User: A glutamate on a helix of my target, an OmpA-like domain-containing protein from Flavobacteriaceae, faces an arginine from each chain of an antibody Fv. What surrounds it?

Target: MIQVTQGDDLAKVFKIENIYFDFDKSNIRYDASVQLAKILEVMQEYPKMKIDVRSHTDSRGSDSYNMALSDRRVKSTIKWLIANGVSADRLTGRGYGESQLTNHCSNGVDCSKEEHQANRRSEFIIVSME

Starting Fv: VH: QVQLVESGGGLVKPGGSLRLSCVSSGFTFSSYRMSWVRQAPGGGLEWVANIYNVPSVNYYVDSVKGRFTSSRDNTKNSLFLQLNSLRAEDTGIYYCTRLRLAVSNWGQGTLVTVSS VL: DVVLTQSPLSLPVILGQPASISCRSSQSVNESNPLNSLNWFQQRPGQSPRRLIYKISNRDSGVPERFSGSGSGTDFTLEISRVEAEDVGIYYCMQRHGLQFTFGQGTKVEIK

Predicted starting complex, target first:
Amino acid sequence: MIQVTQGDDLAKVFKIENIYFDFDKSNIRYDASVQLAKILEVMQEYPKMKIDVRSHTDSRGSDSYNMALSDRRVKSTIKWLIANGVSADRLTGRGYGESQLTNHCSNGVDCSKEEHQANRRSEFIIVSME
Amino acid sequence: QVQLVESGGGLVKPGGSLRLSCVSSGFTFSSYRMSWVRQAPGGGLEWVANIYNVPSVNYYVDSVKGRFTSSRDNTKNSLFLQLNSLRAEDTGIYYCTRLRLAVSNWGQGTLVTVSS
Amino acid sequence: DVVLTQSPLSLPVILGQPASISCRSSQSVNESNPLNSLNWFQQRPGQSPRRLIYKISNRDSGVPERFSGSGSGTDFTLEISRVEAEDVGIYYCMQRHGLQFTFGQGTKVEIK
């Protein structure tokens, strides 16, 4: 039985894959829309659920550049969900740029493409179920 | 009461085209995802496509990608399926369905026959 | 790549007696996951399908209590506690997996 609790990442709980953006872009690609459609379907099954959408970059680029890019990506993600029927009051979010890396790959550290890719992610954090 | 009424089926030769329509009533059409499901002559059911609200975003079973295109007109409570490059294996009854906790409400279906 | 296998494919039944239809999936189902659910449909002669059961065991609105669904993992069952004449038709299980839906082959229920 899947337990759905506040603070969980909706995508991890329901095994929804990460969404990806083209370099320096924030538009929703077709492959990302497939995963967002799954997010949508879960939110429709839990009609009172509210989520916080978060976007993260790797450390390549300035902090301010990455913050702005990740913020645009969150806005695009939220806009897509609203357009497909999620009420705006169920969605919050902001970009985090490179402020929450999952590994040691900070600015100036020599890391693999795979290690940088691990930091490029979106999260769909459950804020409330009521 | 939810009602879904399909039309536009018929007899067509391989390689031909048809346009199916589905008119809905009894619910707020623009608020629901819709789907197409088809039934082969032997009774087998196959999901064909999902059609999302606004913007219209569509997902198709692999066997019809590039040949079938679905669309909707929310002002007319209508769903459409354009069938191109039809093959014998596309023969069947095509149902318009509403998605609510998966496939839920079904129309009466419209028959598509692809034969020489 | 999900395959649903129903058994039996043909089920002669006696009015008033119980009947049972099995569905086995190549991919496990979790009752709490809306993206991976097991459902049952009935198609009476000359009619379109209607949903009986969603998410393994939940009866849809207006479905008689004589219909029940059960199971877990990869093995699922639809039961009719007392067969009535209007229960003649074809029964399908269906698994939602992500954005896709896969149906079983169907089980034809007929009165003996």

Expert: That is target E41, which forms salt bridges with heavy R33 and light R96 and a hydrogen bond with heavy Y52. Nearby, target V34, A37, L40 and V42 offer nonpolar surface, while target Q44 and E45 offer polar partners. All structures and binding changes here are computed, not observed in an experiment.

Numbering runs sequentially along each chain, without an antibody scheme. Binder residues are marked heavy or light; unmarked ones are the target's. The baseline is the best design so far.

User: Tell me whether light L35→I with light L99→F affects binding.

Expert: It seems to: predicted binding weakens sharply. Light L35 in CDR-L1 rests against I16, K38, E41 and V42, and light L99 in CDR-L3 against V34, A37 and K38. The mutant cannot be placed reliably, so its contacts offer no explanation.

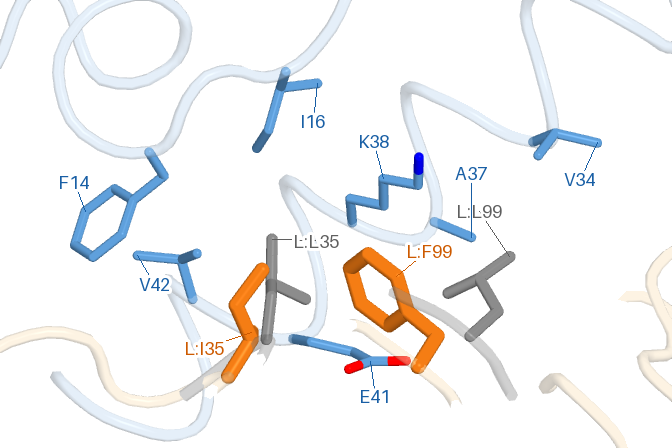
Light L35→I and light L99→F near target I16, A37, K38 and V42, with old side chains gray, new ones orange and target residues blue. Here and below, any dashes link polar atoms that lie close in one sampled model; the discussion ignores those that don't recur across predictions.

User: Would heavy Y52→K with light P34→I be a step backward?

Expert: Yes, modelled binding worsens greatly. Heavy Y52 in CDR-H2 covers A37 and L40 besides bonding to E41, while light P34 meets F14, V42 and E45. No dependable structure emerges for the mutant, and neither mutation can be blamed alone.

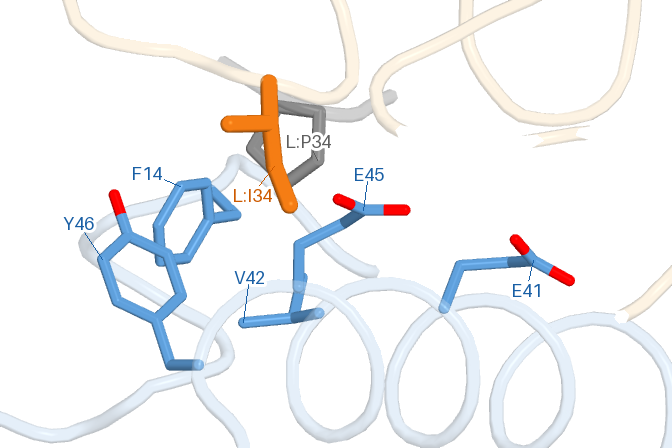
Light P34→I beside target F14, V42 and E45.

User: Would heavy V54→D with light L99→Q bind better or worse than the baseline?

Expert: Far worse, by prediction. Heavy V54 only grazes A83 and N84, whereas light L99 lies against the helix. Making that leucine polar may sacrifice nonpolar packing, but the mutant's position is too uncertain to tell.

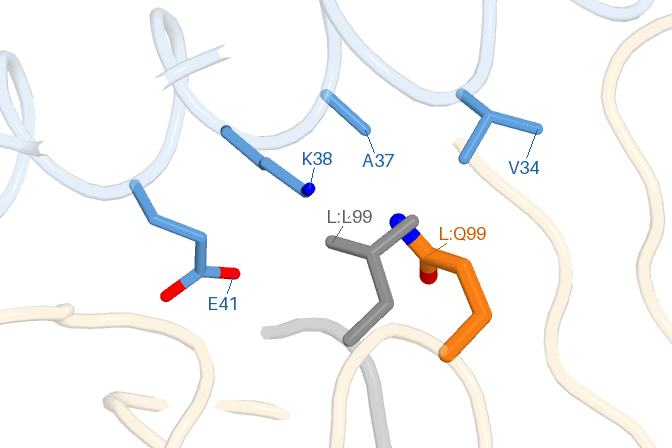
Light L99→Q beside target V34, A37 and K38.

User: Does heavy Y32→E with heavy V54→S make the association less stable?

Expert: No, it is predicted to become more stable, and this mutant becomes the baseline. Heavy S54 hydrogen-bonds to N84 through both backbone and side chain, where valine hardly reached. Heavy E32 brushes Q44, where tyrosine had no steady contact. Elsewhere, heavy L101 gains a backbone bond to E45, and heavy Y59 leaves Y30. The serine's bonds plausibly help, though its share is not isolated.

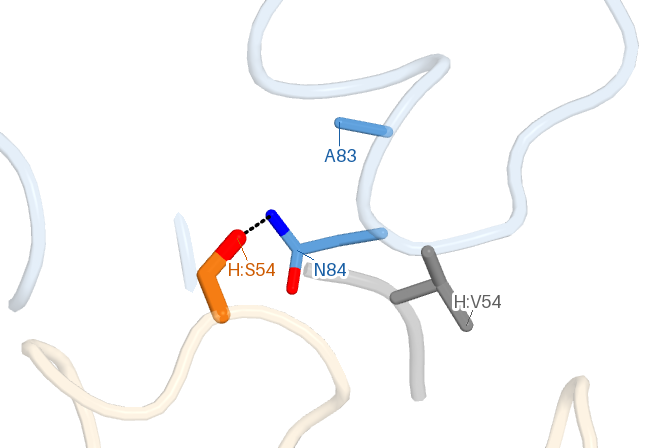
Heavy V54→S near target A83 and N84, with the old binder laid onto the new pose.

User: Is heavy N53→L with heavy A102→F worth synthesizing for tighter binding?

Expert: Likely so: computed binding improves, and both mutations carry forward. Both old side chains only skim the target. Now heavy L53 settles against N84, and heavy F102 in CDR-H3 lies against E45 and bonds to it through its backbone. The larger nonpolar groups may fill space at the site's edge.

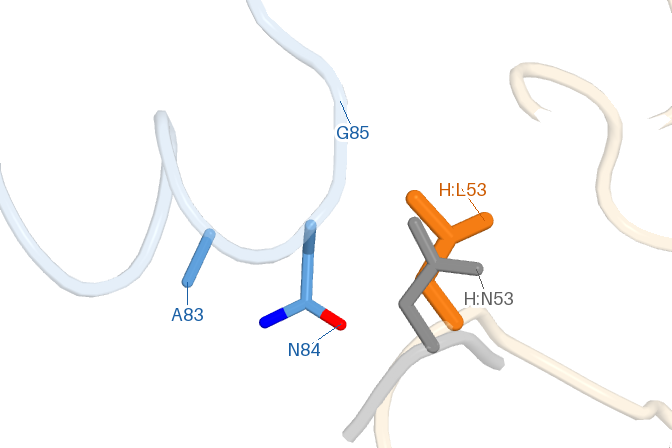
Heavy N53→L beside target A83, N84 and G85.

User: Does heavy Y52→I with heavy V57→I affect binding?

Expert: It appears to: predicted binding falls steeply. Heavy I52 touches W80 but gives up the tyrosine's hold on A37, L40 and E41, while heavy I57 trades W80 for S33. Isoleucine has neither ring nor hydroxyl, so losing the tyrosine is a plausible cause.

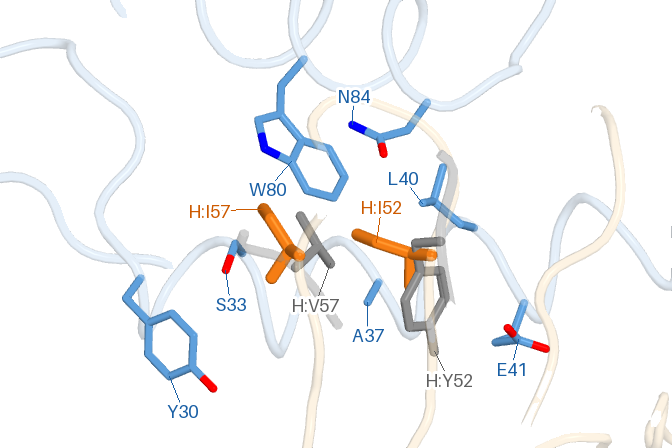
Heavy Y52→I and heavy V57→I among target S33, A37, L40, E41 and W80.

User: Would heavy S31→H with light L99→S set the binder back?

Expert: Yes, expected binding worsens. Heavy H31 keeps the backbone bond to Q44 and adds contact with G85. Light S99, however, scarcely reaches K38, where leucine covered both A37 and K38. Serine is probably too small and polar for that patch.

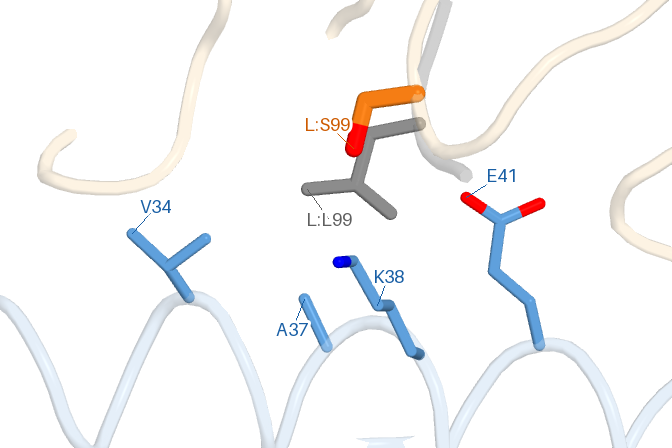
Light L99→S beside target V34, A37 and K38.

User: Would light P34→A with light L99→F bind better or worse than the baseline?

Expert: Much worse, as modelled. Light A34 touches E45 instead of the proline's F14. Light F99 retains A37 and K38 and adds E41, while heavy F102 loses its grip on E45. Uncovering F14 or placing a bulky ring near the E41 salt bridges could each be costly.

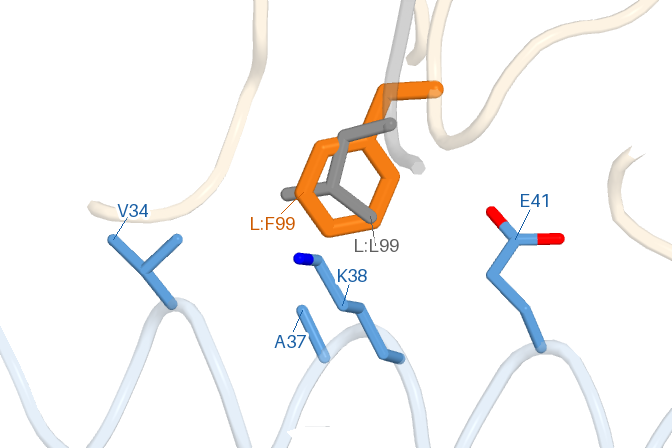
Light L99→F beside target A37, K38 and E41.

User: Does heavy R33→I with light N33→S destabilize the complex?

Expert: Yes, the predicted association is less stable. Heavy I33 in CDR-H1 contacts L40, E41 and Q44 but cannot form the arginine's salt bridge. Light S33 stays against F14 without the asparagine's bond to its backbone. Added packing apparently fails to repay those polar losses.

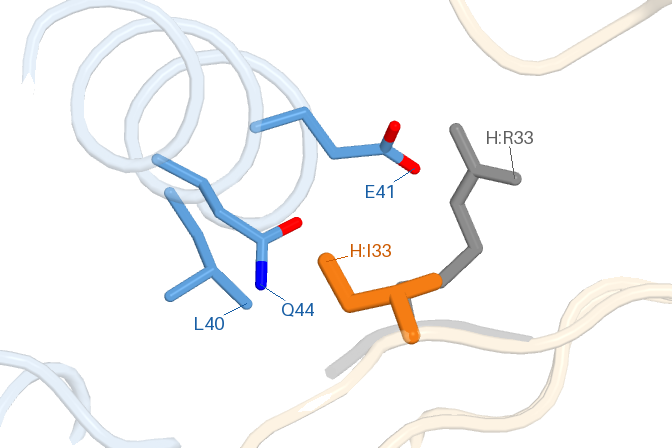
Heavy R33→I beside target L40, E41 and Q44.

User: If I want tighter binding, is heavy Y52→F with light L99→I worth making?

Expert: No, it is expected to bind far worse. Heavy F52 still covers A37 and L40 but lacks the hydroxyl that bonds to E41. Light I99 keeps K38 and loses A37. Both mutations look conservative, which suggests that the hydroxyl, the leucine's shape or both matter considerably.

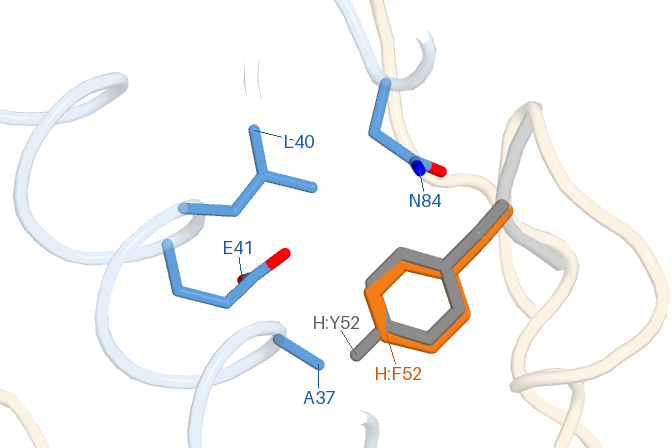
Heavy Y52→F beside target A37, L40 and E41.

User: Tell me whether heavy Y52→Q with heavy L101→N changes binding.

Expert: It seems to: computed binding drops a long way. Heavy Q52 makes only glancing contacts and no bond to E41. Heavy N101 meets Q44, abandoning the leucine's packing and backbone bond at E45. Glutamine can donate hydrogen bonds, but presumably lacks tyrosine's reach and flat surface.

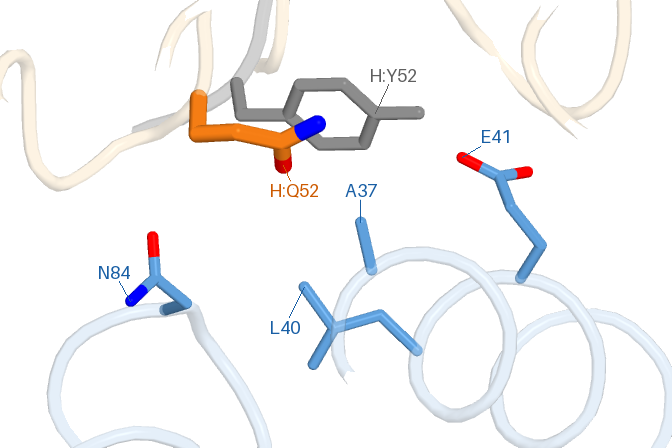
Heavy Y52→Q beside target A37, L40, E41 and N84.

User: Would heavy P55→S with heavy F102→L be a step backward?

Expert: No, the prediction is more like standing still, so the baseline stays. Neither proline nor serine at heavy 55 steadily touches the target. Heavy L102 loses the phenylalanine's backbone bond and most contact with E45, while heavy Y59 gains Y30 and V34. These shifts may offset each other.

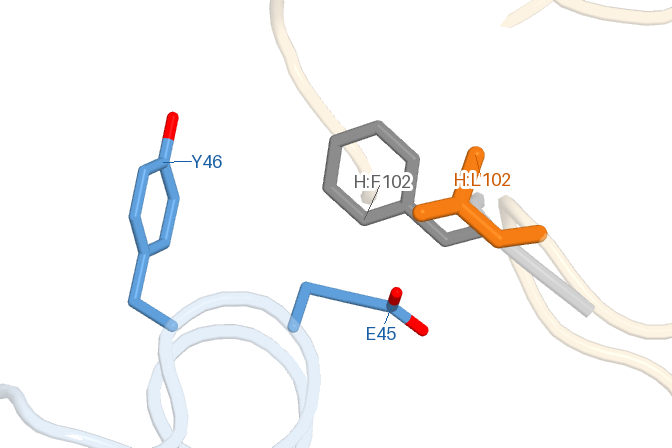
Heavy F102→L beside target E45 and Y46.

User: Would heavy S54→Y with light L35→Y bind better or worse?

Expert: Far worse than the baseline, by prediction. Heavy Y54 swaps the serine's N84 bonds for packing there and on A83, plus a bond to the A83 backbone. Light Y35 leaves I16, gains F14 and E41, and bonds to the backbone of K38 and V42. These ample contacts do not explain the loss.

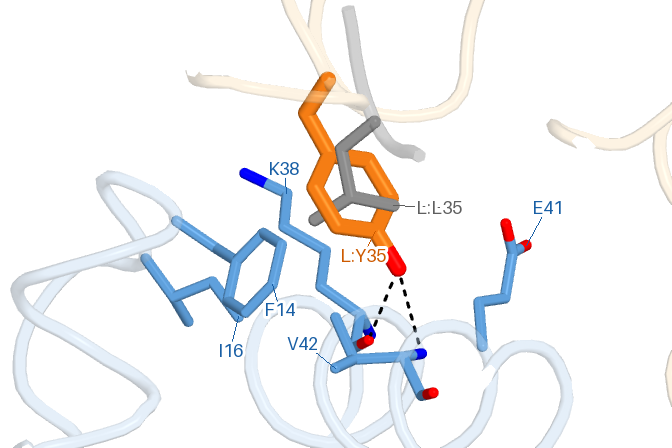
Light L35→Y among target F14, I16, K38, E41 and V42.

User: Does heavy E32→P with heavy V57→L make the association less stable?

Expert: Yes, modelled stability declines. Heavy P32 brushes Q44 as glutamate did, and heavy L57 extends from W80 to S33 and N84. Meanwhile heavy S54 loses its bonds to N84, and heavy F102 its bond to E45. Leucine may intrude at N84, or proline may reshape CDR-H1.

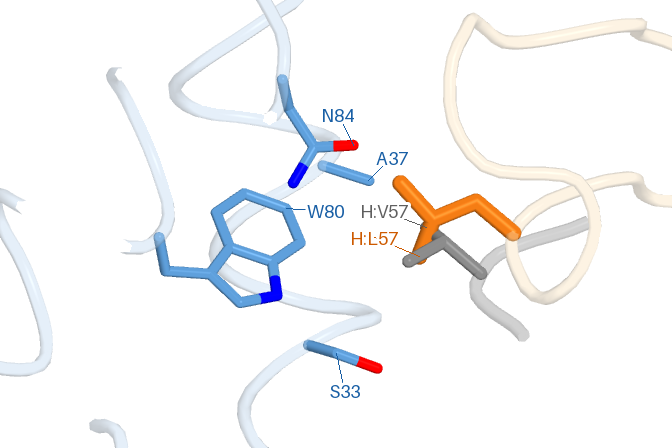
Heavy V57→L beside target S33, W80 and N84.

User: Is heavy V57→F with light P34→I worth synthesizing for tighter binding?

Expert: Probably yes: predicted binding improves, making this the baseline. Where valine met only W80, heavy F57 also spans Y30, S33, V34 and A37. Light I34 keeps F14 and adds V42, E45 and Y46. Broader nonpolar burial likely outweighs the lost contact between heavy F102 and E45. Light P34→I fares badly alongside heavy Y52→K in the starting design, so a losing pair need not condemn both members.

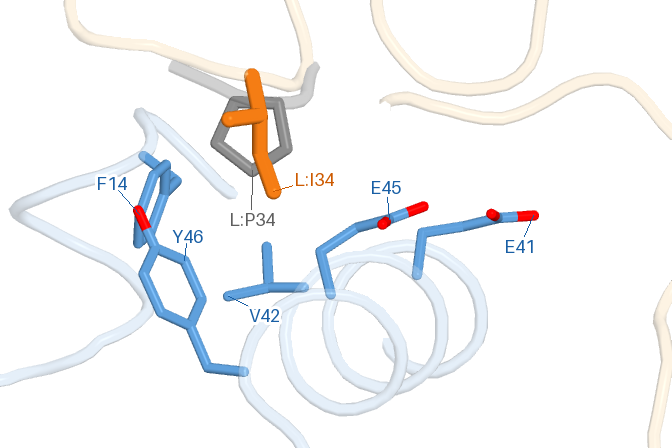
Light P34→I among target F14, V42, E45 and Y46.

User: Does light N30→Q with light N33→T affect binding?

Expert: It doesn't appear to in the prediction, and the baseline holds. Light Q30 loses a faint touch on I2, while light T33 keeps F14 and picks up I2. This stretch of CDR-L1 seems to tolerate modest polar swaps.

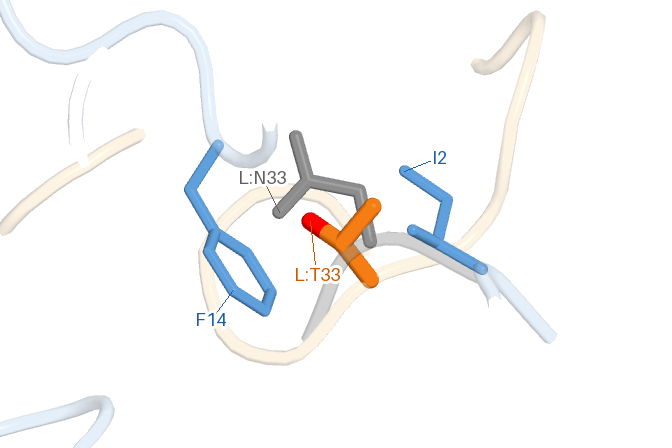
Light N33→T beside target I2 and F14.

User: Would heavy Y52→Q with heavy L101→N be a step backward on this baseline?

Expert: Yes, predicted binding again worsens greatly. Heavy Q52 merely skims the helix, without the tyrosine's E41 bond. Heavy N101 loses the leucine's hold on E45, and heavy R100 loses its salt bridge there. The packing gained elsewhere evidently cannot compensate.

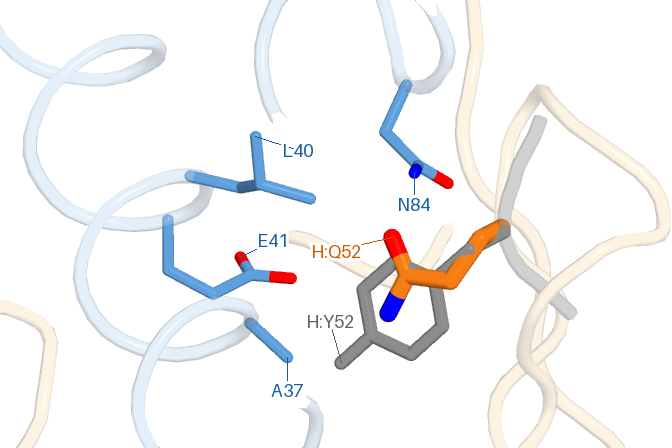
Heavy Y52→Q near target A37, L40, E41 and N84.

User: Which design comes out best, and what does this target want?

Expert: The best design is: VH: QVQLVESGGGLVKPGGSLRLSCVSSGFTFSSERMSWVRQAPGGGLEWVANIYLSPSFNYYVDSVKGRFTSSRDNTKNSLFLQLNSLRAEDTGIYYCTRLRLFVSNWGQGTLVTVSS VL: DVVLTQSPLSLPVILGQPASISCRSSQSVNESNILNSLNWFQQRPGQSPRRLIYKISNRDSGVPERFSGSGSGTDFTLEISRVEAEDVGIYYCMQRHGLQFTFGQGTKVEIK

It carries heavy Y32→E, heavy N53→L, heavy V54→S, heavy V57→F, heavy A102→F and light P34→I. It is predicted to bind far better than the start, with a confidently modelled interface.

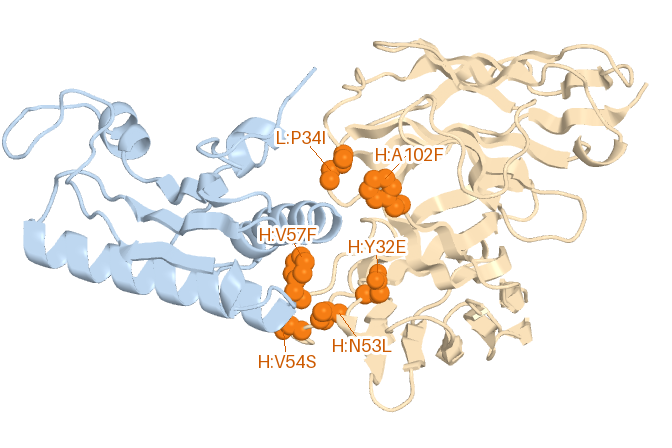
The whole final complex, target pale blue and binder pale orange, with side chains that differ from the start as orange spheres.

Because the mutations come in pairs, preferences at single positions are inferences. The predictions favor surrounding E41 with arginines at heavy 33 and light 96 and tyrosine at heavy 52. They favor nonpolar packing on either side: an aromatic ring at heavy 57 across Y30, V34 and W80, isoleucine at light 34 over F14 and V42, and leucines at light 35 and light 99 flanking K38. At the rim, they favor leucine at heavy 53 and a small hydrogen-bonding residue at heavy 54 beside N84, with heavy E32 meeting Q44 and heavy R100 and heavy L101 holding E45.

They argue against replacing heavy Y52, light L35 or light L99, even conservatively, and against trading the heavy R33 salt bridge for packing. Every mutant that does so is predicted to bind worse.